Substitutions in a Nanobody against a Methylococcaceae Tyrosine Phosphatase Domain Protein

The target is the tyrosine specific protein phosphatases domain-containing protein from Methylococcaceae, and the binder is a nanobody. All structures here, and the direction of every change in binding, are computed predictions that no measurement has confirmed.

Target, possibly one domain of the full protein: MTYQQKDKLFISSLPSLIELERLNKIRGVNSLVNVAGVDIKEIYTESQLLGFTILQYDFADVFTHGNSITDFSKEEKIYVNLYETVSEIEHRIAFANAVKGLKQLLENGQPTLIFCHRGLSRSPLVAASALNFIHDESLTQTIERIHSIQPSAQFTDVGISALLWCRNQLG
Starting nanobody, numbered like the target from the first residue shown: QVQLQESGGGLVQPGGSLRLSCAASGFLSDILLLRWYRQAPGEEREFVAFIVPKIDYTNYADSVKGRFTISRDNGKNTLYLQMNSLKPEDTAVYFCVATDKKLRDSWGQGTQVTVSS

The predicted pose of the binder on its target:
């Protein structure tokens, strides 16, 4: 199945109501993945959410505790071990479930917005993890793809470790 | 609760070296990772280096790679930052930071490093 990310996947901070309505009416977004750790019903009314498929996942943003990386030459085993070492099992399970949920929506052709609080860490990382799995491509290719959608996305060594860990668990 | 105290800062000429120490006390078994940050006057704190002691994983900011080395002493509760080939741009207060398993950060008070001729 050929997949176009620009037309099907959106990444943001917590969207305003105006942004959400525009995405729905103009871009056809009908699925939401909330990884901000705040219940979406605390943000929007039931009528504002009508017609959306909604997935919500809550996991700690440990990904900001590393440093941004541009060199992926370290062995993948080292990166996988890093995320397992710095995270609790409950958060790893929730992260993996977010990746699976997003992957399923995208494979079904559902136009989807994924968001977290700032749109810089959790939501780009879940999106990257899902797209890396779907396209079976290099980390560099995936990061470039995400930056074409959300140029401000920040990938740290801990974040890349989580991506690689998730690929190993689900693959 | 982890308590941290930095030492080893001072005045050094460009091209010189310093070794910073960070002594940790308290509940050390809960430390998940350790970091060095720095802050120049009027600027935001900047990441310098981190270590995950359990697996001896280290990483560095691009600005210090090849010049700085983070390490710790086996059997002792001390984190180190070896700083070589120092430049005026490295002038800052340097902080060590410990992050516990609940992702709570404990900060030291900082030690001043000044690189000037």
């Amino acid at each position: 199945m050929t997949y176009q990310q620009k037309d099907k996947l959106f990444i943001s901070s917590l969207p305003s109501l105006i942004e959400l309505e525009r995405l729905n009416k103009i871009r056809g977004v009908n699925s939401l993945v909330n990884v901000a750790g705040v219940d979406i019903k605390e943000i929007y009314t039931e009528s504002q959410l009508l017609g959306f498929t909604i997935l919500q996942y809550d996991f700690a943003d440990v990904f900001t505790h590393g440093n941004s990386i541009t060199d992926f030459s370290k062995e993948e085993k080292i990166y996988v071990n890093l995320y397992e070492t710095v995270s609790e099992i409950e958060h790893r399970i929730a992260f993996a479930n977010a990746v699976k949920g997003l992957k399923q929506l995208l494979e079904n052709g559902q136009p989807t917005l994924i968001f977290c609080h700032r749109g810089l860490s959790r939501s780009p990382l879940v999106a990257a993890s899902a797209l890396n799995f779907i396209h079976d491509e290099s980390l560099t290719q995936t990061i470039e793809r995400i930056h074409s959608i959300q140029p401000s996305a920040q990938f740290t060594d801990v974040g890349i470790s989580a991506l690689l860990w998730c690929r190993n668990q689900l693959g | 609760q982890v308590q941290l105290q930095e030492s080893g800062g001072g005045l050094v000429q460009p091209g010189g070296s310093l070794r910073l120490s960070c002594a940790a006390s308290g509940f050390l078994s809960d430390i998940l990772l350790l970091r060095w940050y720095r802050q120049a006057p009027g600027e935001e704190r900047e990441f310098v280096a981190f270590i995950v002691p359990k697996i001896d994983y280290t990483n560095y900011a691009d600005s210090v790679k090849g010049r700085f080395t983070i390490s710790r002493d086996n059997g002792k509760n001390t984190l180190y930052l070896q700083m070589n080939s120092l430049k005026p741009e490295d002038t800052a207060v340097y902080f060590c930071v410990a992050t516990d398993k609940k992702l709570r950060d404990s900060w030291g008070q900082g030690t001043q490093v000044t690189v000037s001729s």

1. The first round places phenylalanine in place of Leu33, in the first hypervariable loop (CDR1). In the starting design Leu33 only grazes His65 and Val86 of the target. In the prediction, this substitution renders the binder stickier toward the target, by a plain margin, and Phe33 is carried forward. The new ring packs against the target's Val62, His65, Val86 and Val158, and the binder's Leu103 now also reaches target His65. The likely reason is size: a large nonpolar side chain covers more of this largely greasy surface than leucine does.

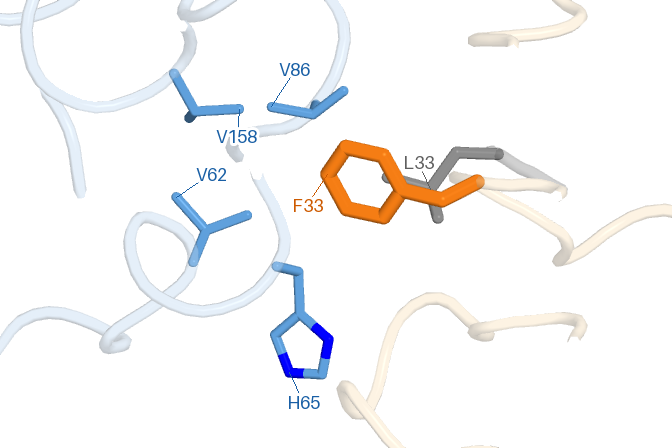
Close-up of phenylalanine in place of Leu33, with the old side chain in gray, the new one in orange and the target's Val62, His65, Val86 and Val158 in blue. Each close-up shows one of several predicted models, with close polar atoms joined by dashes; the description keeps to bonds found in a majority of the models.

2. This round tries glutamate in place of Leu103, in the third hypervariable loop (CDR3). Leu103 packs against the target's Val62 and His65. One would expect the glutamate variant, compared with the working design, to bind the target much more weakly, and Leu103 stays. The model finds no placement it can trust, so there are no new contacts to interpret. A plausible reason is that a negative charge is a poor partner for nonpolar Val62, with the target's acidic Asp61 close by.

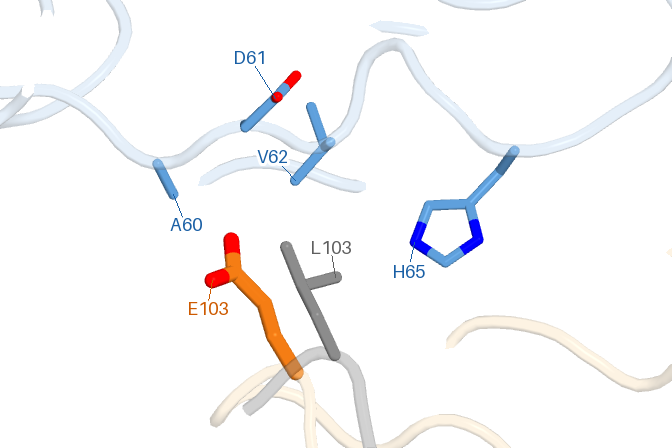
Close-up of glutamate in place of Leu103, with the target's Ala60, Asp61, Val62 and His65.

3. The same position now receives tyrosine in place of Leu103, which still packs on the target's Val62 and His65. With this substitution, the binder is predicted to hold the target about as firmly as before, so the working design keeps its leucine. Tyr103 packs on target Ala60 and Val62, and its side chain hydrogen-bonds to the backbone of target Val86 and Glu88, but its packing on His65 is gone. Elsewhere, the binder's Arg35 hydrogen-bonds to target His65, Phe50 packs on that same histidine and Ile55 reaches target Leu82, while Phe33 loses Val158. The gains and losses may roughly cancel.

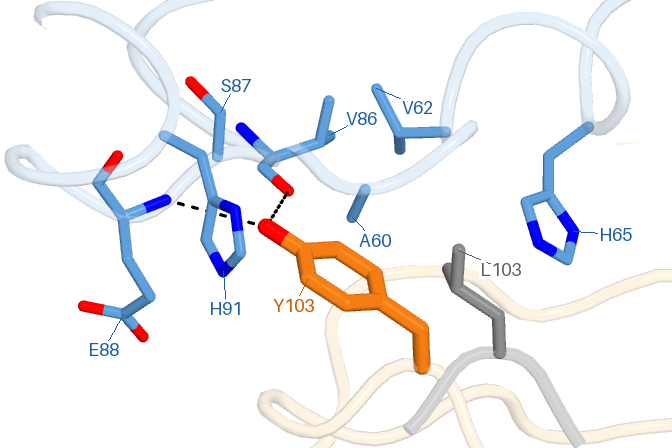
Close-up of tyrosine in place of Leu103, with the target's Ala60, Val62, His65, Val86, Ser87, Glu88 and His91.

4. Attention moves to the second hypervariable loop (CDR2), with leucine in place of Val52. The valine packs on Leu82 and Val86, both on a target helix. The predicted verdict on binding is that it worsens, and by a large margin, so Val52 is retained. No reliable pose emerges for Leu52. Since both side chains are nonpolar, the difference is mainly one of size and shape, and the longer leucine may simply not fit the space that valine fills.

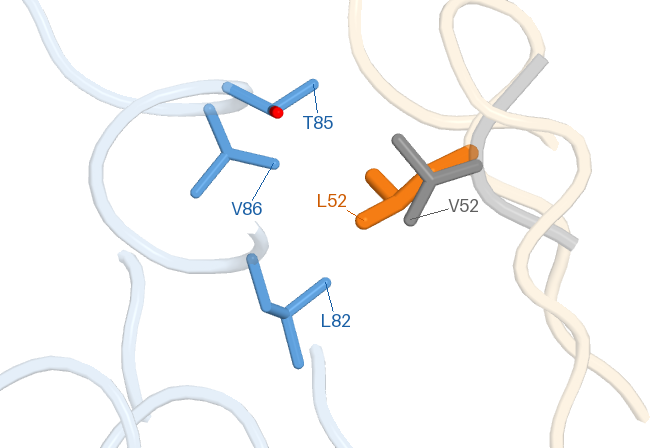
Close-up of leucine in place of Val52, with the target's Leu82, Thr85 and Val86.

5. Round five returns to CDR3 with threonine in place of Leu103, the residue that packs on target Val62 and His65. In silico, the variant's affinity declines sharply relative to the working design, and the leucine remains. Again the modelled complex is too uncertain for contacts to be read. Threonine is smaller and more polar than leucine, so it probably offers too little nonpolar surface to Val62.

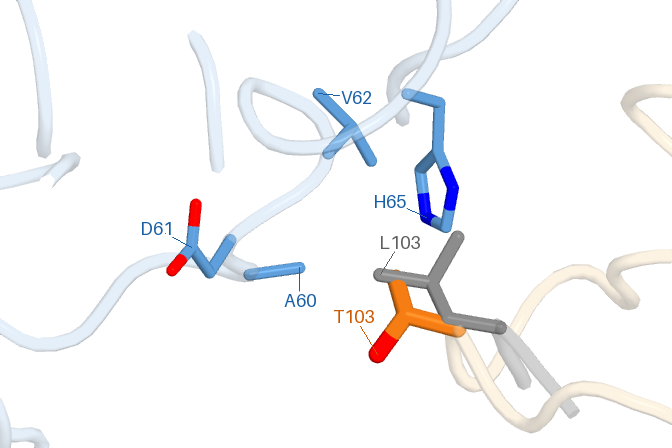
Close-up of threonine in place of Leu103, with the target's Ala60, Asp61, Val62 and His65.

6. Here tyrosine stands in place of Lys54 in CDR2, where the lysine packs on the target's Thr85. The computed result is a binder far less sticky toward the target, and Lys54 is kept. The predicted position of Tyr54 is not dependable. The exchange removes a positive charge and adds a bulky ring at once, and nothing in the contacts tells which of the two matters.

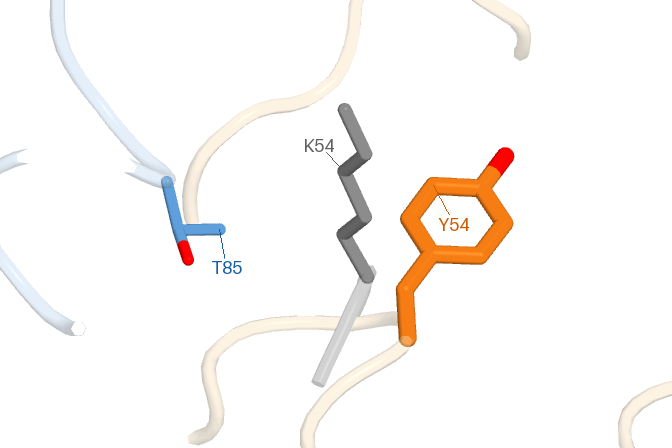
Close-up of tyrosine in place of Lys54, with the target's Thr85.

7. The next substitution is lysine in place of Tyr57, also in CDR2. Tyr57 packs on the target's Ile78 and Leu82 and hydrogen-bonds to its Asp157. One would expect the lysine variant to bind the target much more weakly than the working design, which therefore keeps Tyr57. The model gives no trustworthy arrangement for Lys57. A positive charge might seem suited to Asp157, but lysine has no aromatic ring to set against Ile78 and Leu82, and that loss is the likelier cause.

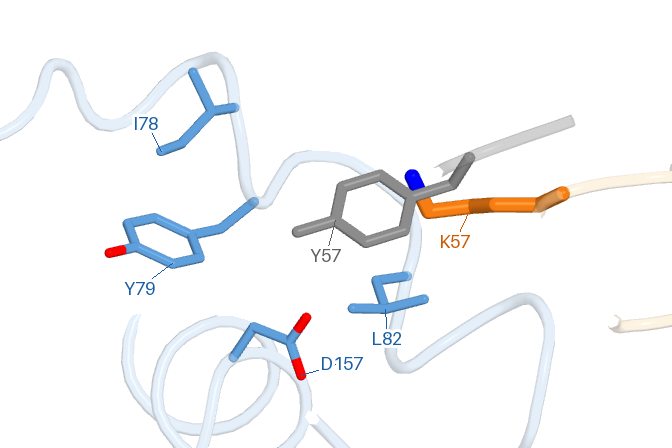
Close-up of lysine in place of Tyr57, with the target's Ile78, Tyr79, Leu82 and Asp157.

8. In CDR1, valine now comes in place of Leu32, which packs on the target's Val86. With this substitution, the binder is predicted to hold the target far more firmly, and Val32 joins the working design. The new side chain still packs on Val86. Elsewhere, the binder's Lys101 gains contact with target Glu88, while Thr99 loses its contact with His65. The meeting of opposite charges at Glu88 may help, but these small shifts do not fully explain so large a predicted gain.

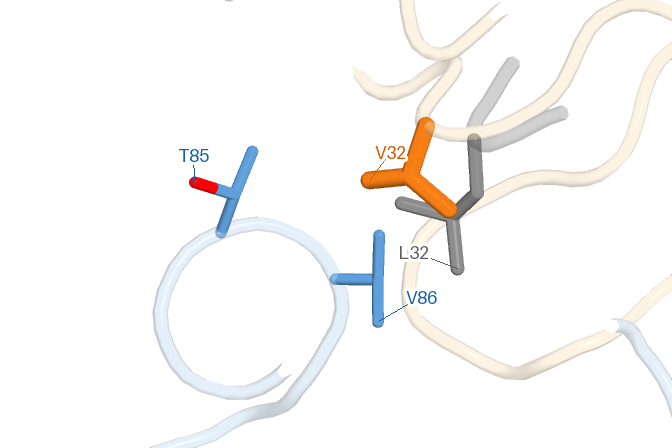
Close-up of valine in place of Leu32, with the target's Thr85 and Val86.

9. This round sets lysine in place of Arg35, at the end of CDR1. The arginine side chain packs on the target's His65 and hydrogen-bonds both to that residue's backbone and to its side chain. The predicted binding verdict is a plain improvement, and Lys35 is carried forward. Lysine keeps the positive charge and a hydrogen bond to the His65 side chain, but gives up the backbone bond and the packing. The contacts thus shrink while the prediction improves, and they offer no explanation.

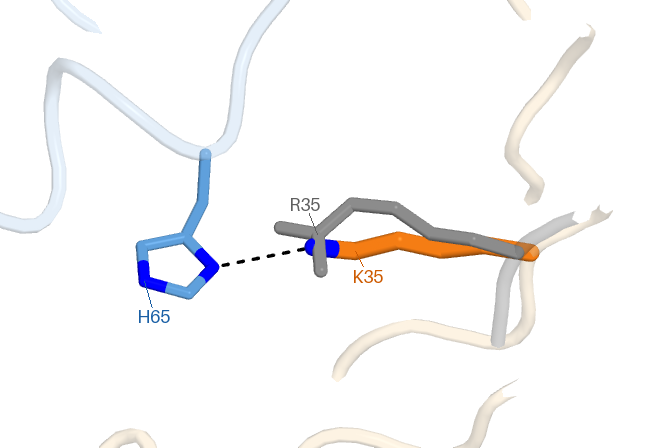
Close-up of lysine in place of Arg35, with the target's His65.

10. Two substitutions are made together: aspartate in place of Phe33 in CDR1, and leucine in place of Thr99 in CDR3. Phe33 packs on the target's Val62, His65, Val86 and Val158, whereas Thr99 has only a marginal contact with His65. In silico, the double variant's affinity falls far below that of the working design, and neither change is kept. No credible pose is obtained for either new residue. Aspartate would put a negative charge among three valines and seems the likelier culprit, but the pair was not separated, so the blame cannot be assigned.

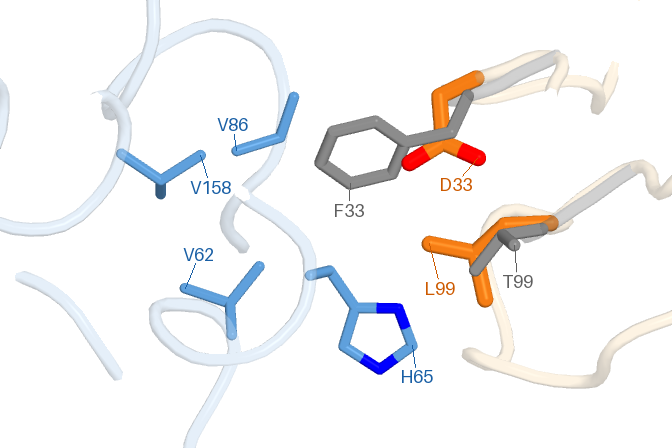
Close-up of aspartate in place of Phe33 and leucine in place of Thr99, laid onto the earlier design's pose, with the target's Val62, His65, Val86 and Val158.

11. Threonine is now tried in place of Asn59, at the end of CDR2. Asn59 packs on the target's Asn67 and hydrogen-bonds to its Asp157. The prediction makes the binder far less sticky toward the target, so Asn59 stays. Yet Thr59 is modelled packing on target Gly66 and Asp157, with a hydrogen bond to Asp157 still present, and the binder's Phe47 and Phe50 gain contacts with target Gly66 and His65 respectively. Only the packing on Asn67 disappears, which hardly accounts for a drop of this size.

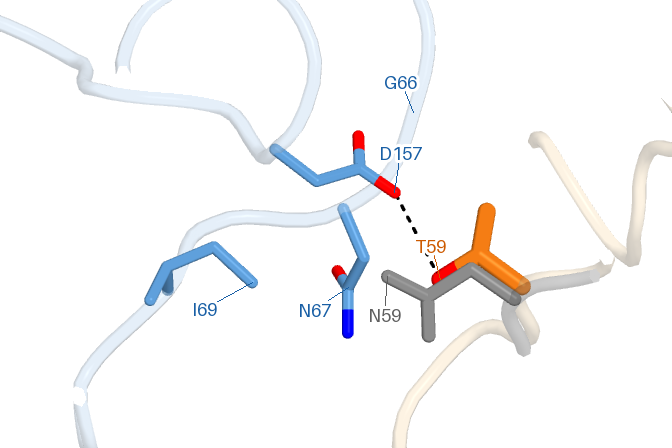
Close-up of threonine in place of Asn59, with the target's Gly66, Asn67, Ile69 and Asp157.

12. In CDR3, asparagine is placed in place of Lys101, which packs on the target's Glu88. One would expect this variant to bind the target much more weakly than the working design, and Lys101 is retained. Asn101 still packs on Glu88 and even hydrogen-bonds to it, and the binder's Lys35 now packs on target His65. What is lost is the positive charge beside an acidic residue, which may count for more than the added hydrogen bond.

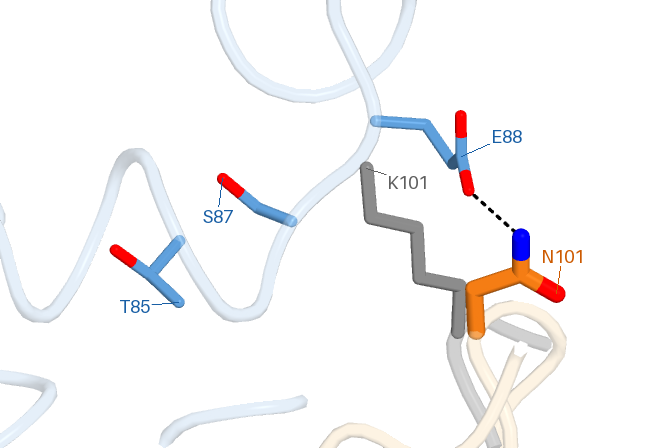
Close-up of asparagine in place of Lys101, with the target's Thr85, Ser87 and Glu88.

13. Position 33 is revisited, with tyrosine in place of Phe33 and its packing on target Val62, His65, Val86 and Val158. With this substitution, the binder is predicted to hold the target far less firmly, and the phenylalanine remains. The model cannot place Tyr33 with confidence. The two side chains differ only by a hydroxyl group, so the likely difficulty is a polar group introduced into mostly nonpolar surroundings.

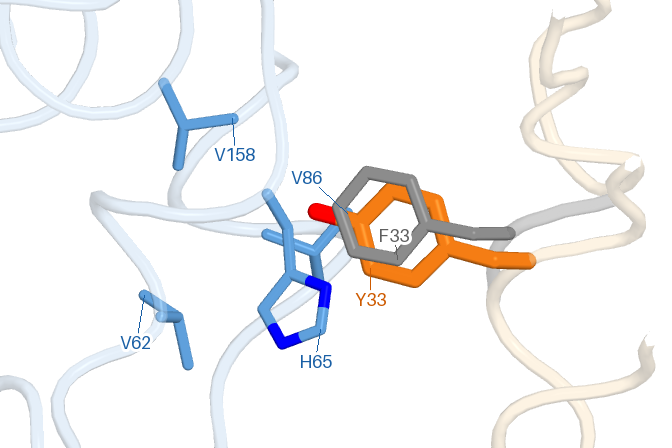
Close-up of tyrosine in place of Phe33, with the target's Val62, His65, Val86 and Val158.

14. The same exchange is made in CDR2, with tyrosine in place of Phe50, which packs on the target's Gly66. The verdict on predicted binding is a plain improvement, and Tyr50 enters the working design. The ring still packs on Gly66, and it now also packs on and hydrogen-bonds to target Asp157. Here the added hydroxyl has a polar partner, which probably explains the gain.

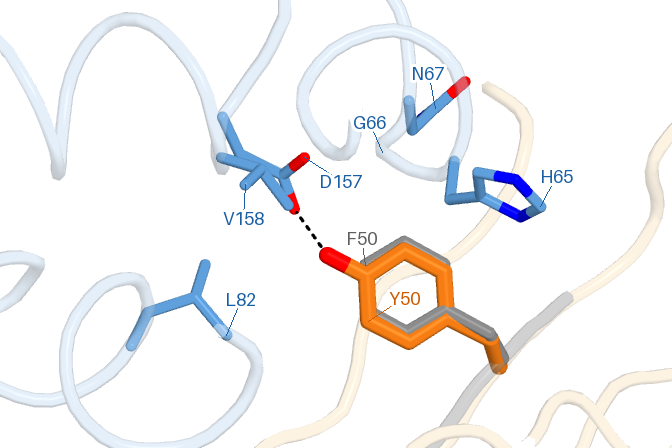
Close-up of tyrosine in place of Phe50, with the target's His65, Gly66, Asn67, Leu82, Asp157 and Val158.

15. This round pairs tryptophan in place of Val32 in CDR1 with threonine in place of Asn59 in CDR2. Val32 packs on the target's Val86; Asn59 packs on target Asn67 and hydrogen-bonds to both Asn67 and Asp157. In silico, the double variant's affinity improves plainly over the working design, and both substitutions are carried forward. Trp32 packs on target Val86, Ser87 and Glu88. Thr59 keeps its packing and hydrogen bond at Asn67 but loses the bond to Asp157. The binder's Lys35 also hydrogen-bonds to the His65 backbone, and Tyr50 packs on Asn67. The broader reach of tryptophan may drive the gain, but the two changes were not tested apart.

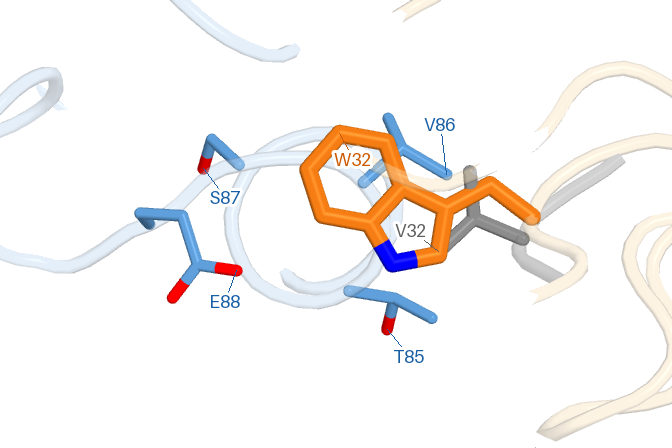
Close-up of tryptophan in place of Val32, with the target's Thr85, Val86, Ser87 and Glu88.

The best design overall is the product of round fifteen. It carries Trp32, Phe33, Lys35, Tyr50 and Thr59, and is predicted to bind far better than the starting nanobody.

Final nanobody: QVQLQESGGGLVQPGGSLRLSCAASGFLSDIWFLKWYRQAPGEEREFVAYIVPKIDYTTYADSVKGRFTISRDNGKNTLYLQMNSLKPEDTAVYFCVATDKKLRDSWGQGTQVTVSS

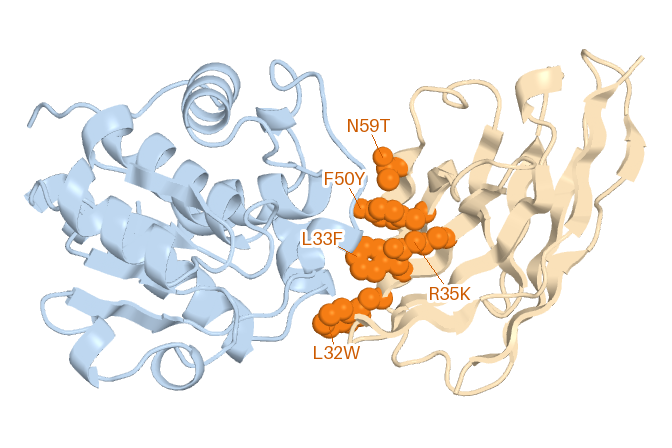
The whole final complex, with the target in pale blue, the binder in pale orange and the side chains that differ from the start as orange spheres.

What this target wants from a binder, as far as the predictions go, is a nonpolar core with polar contacts around it. At the core, against target Val62, His65, Val86 and Val158, they favor phenylalanine at binder position 33: leucine does less well and tyrosine much worse. Position 103 needs a large side chain with nonpolar surface, either leucine or tyrosine, and not threonine or glutamate. Position 52 favors the compact valine over leucine, and position 57 favors tyrosine, which combines a ring for Leu82 with a hydrogen bond to Asp157, over lysine.

Around this core, the predictions favor tyrosine at 50, where Asp157 can meet its hydroxyl, and lysine rather than arginine at 35, beside His65, for reasons the contacts leave open. Lysine is also preferred to tyrosine at 54. At 101 it is preferred to asparagine, though that comparison predates Trp32, and Lys101 has no listed contact in the final model.

Two positions call for caution. At 32, valine is much better than leucine, and tryptophan is favorable at least alongside Thr59. At 59, threonine is strongly disfavored when introduced alone, yet accepted together with Trp32 in a design that already has Tyr50, so its value seems to depend on its neighbors. Above all, the predictions advise against placing polar or charged groups in the nonpolar core, and against assuming that a hydrogen bond makes up for lost packing or charge.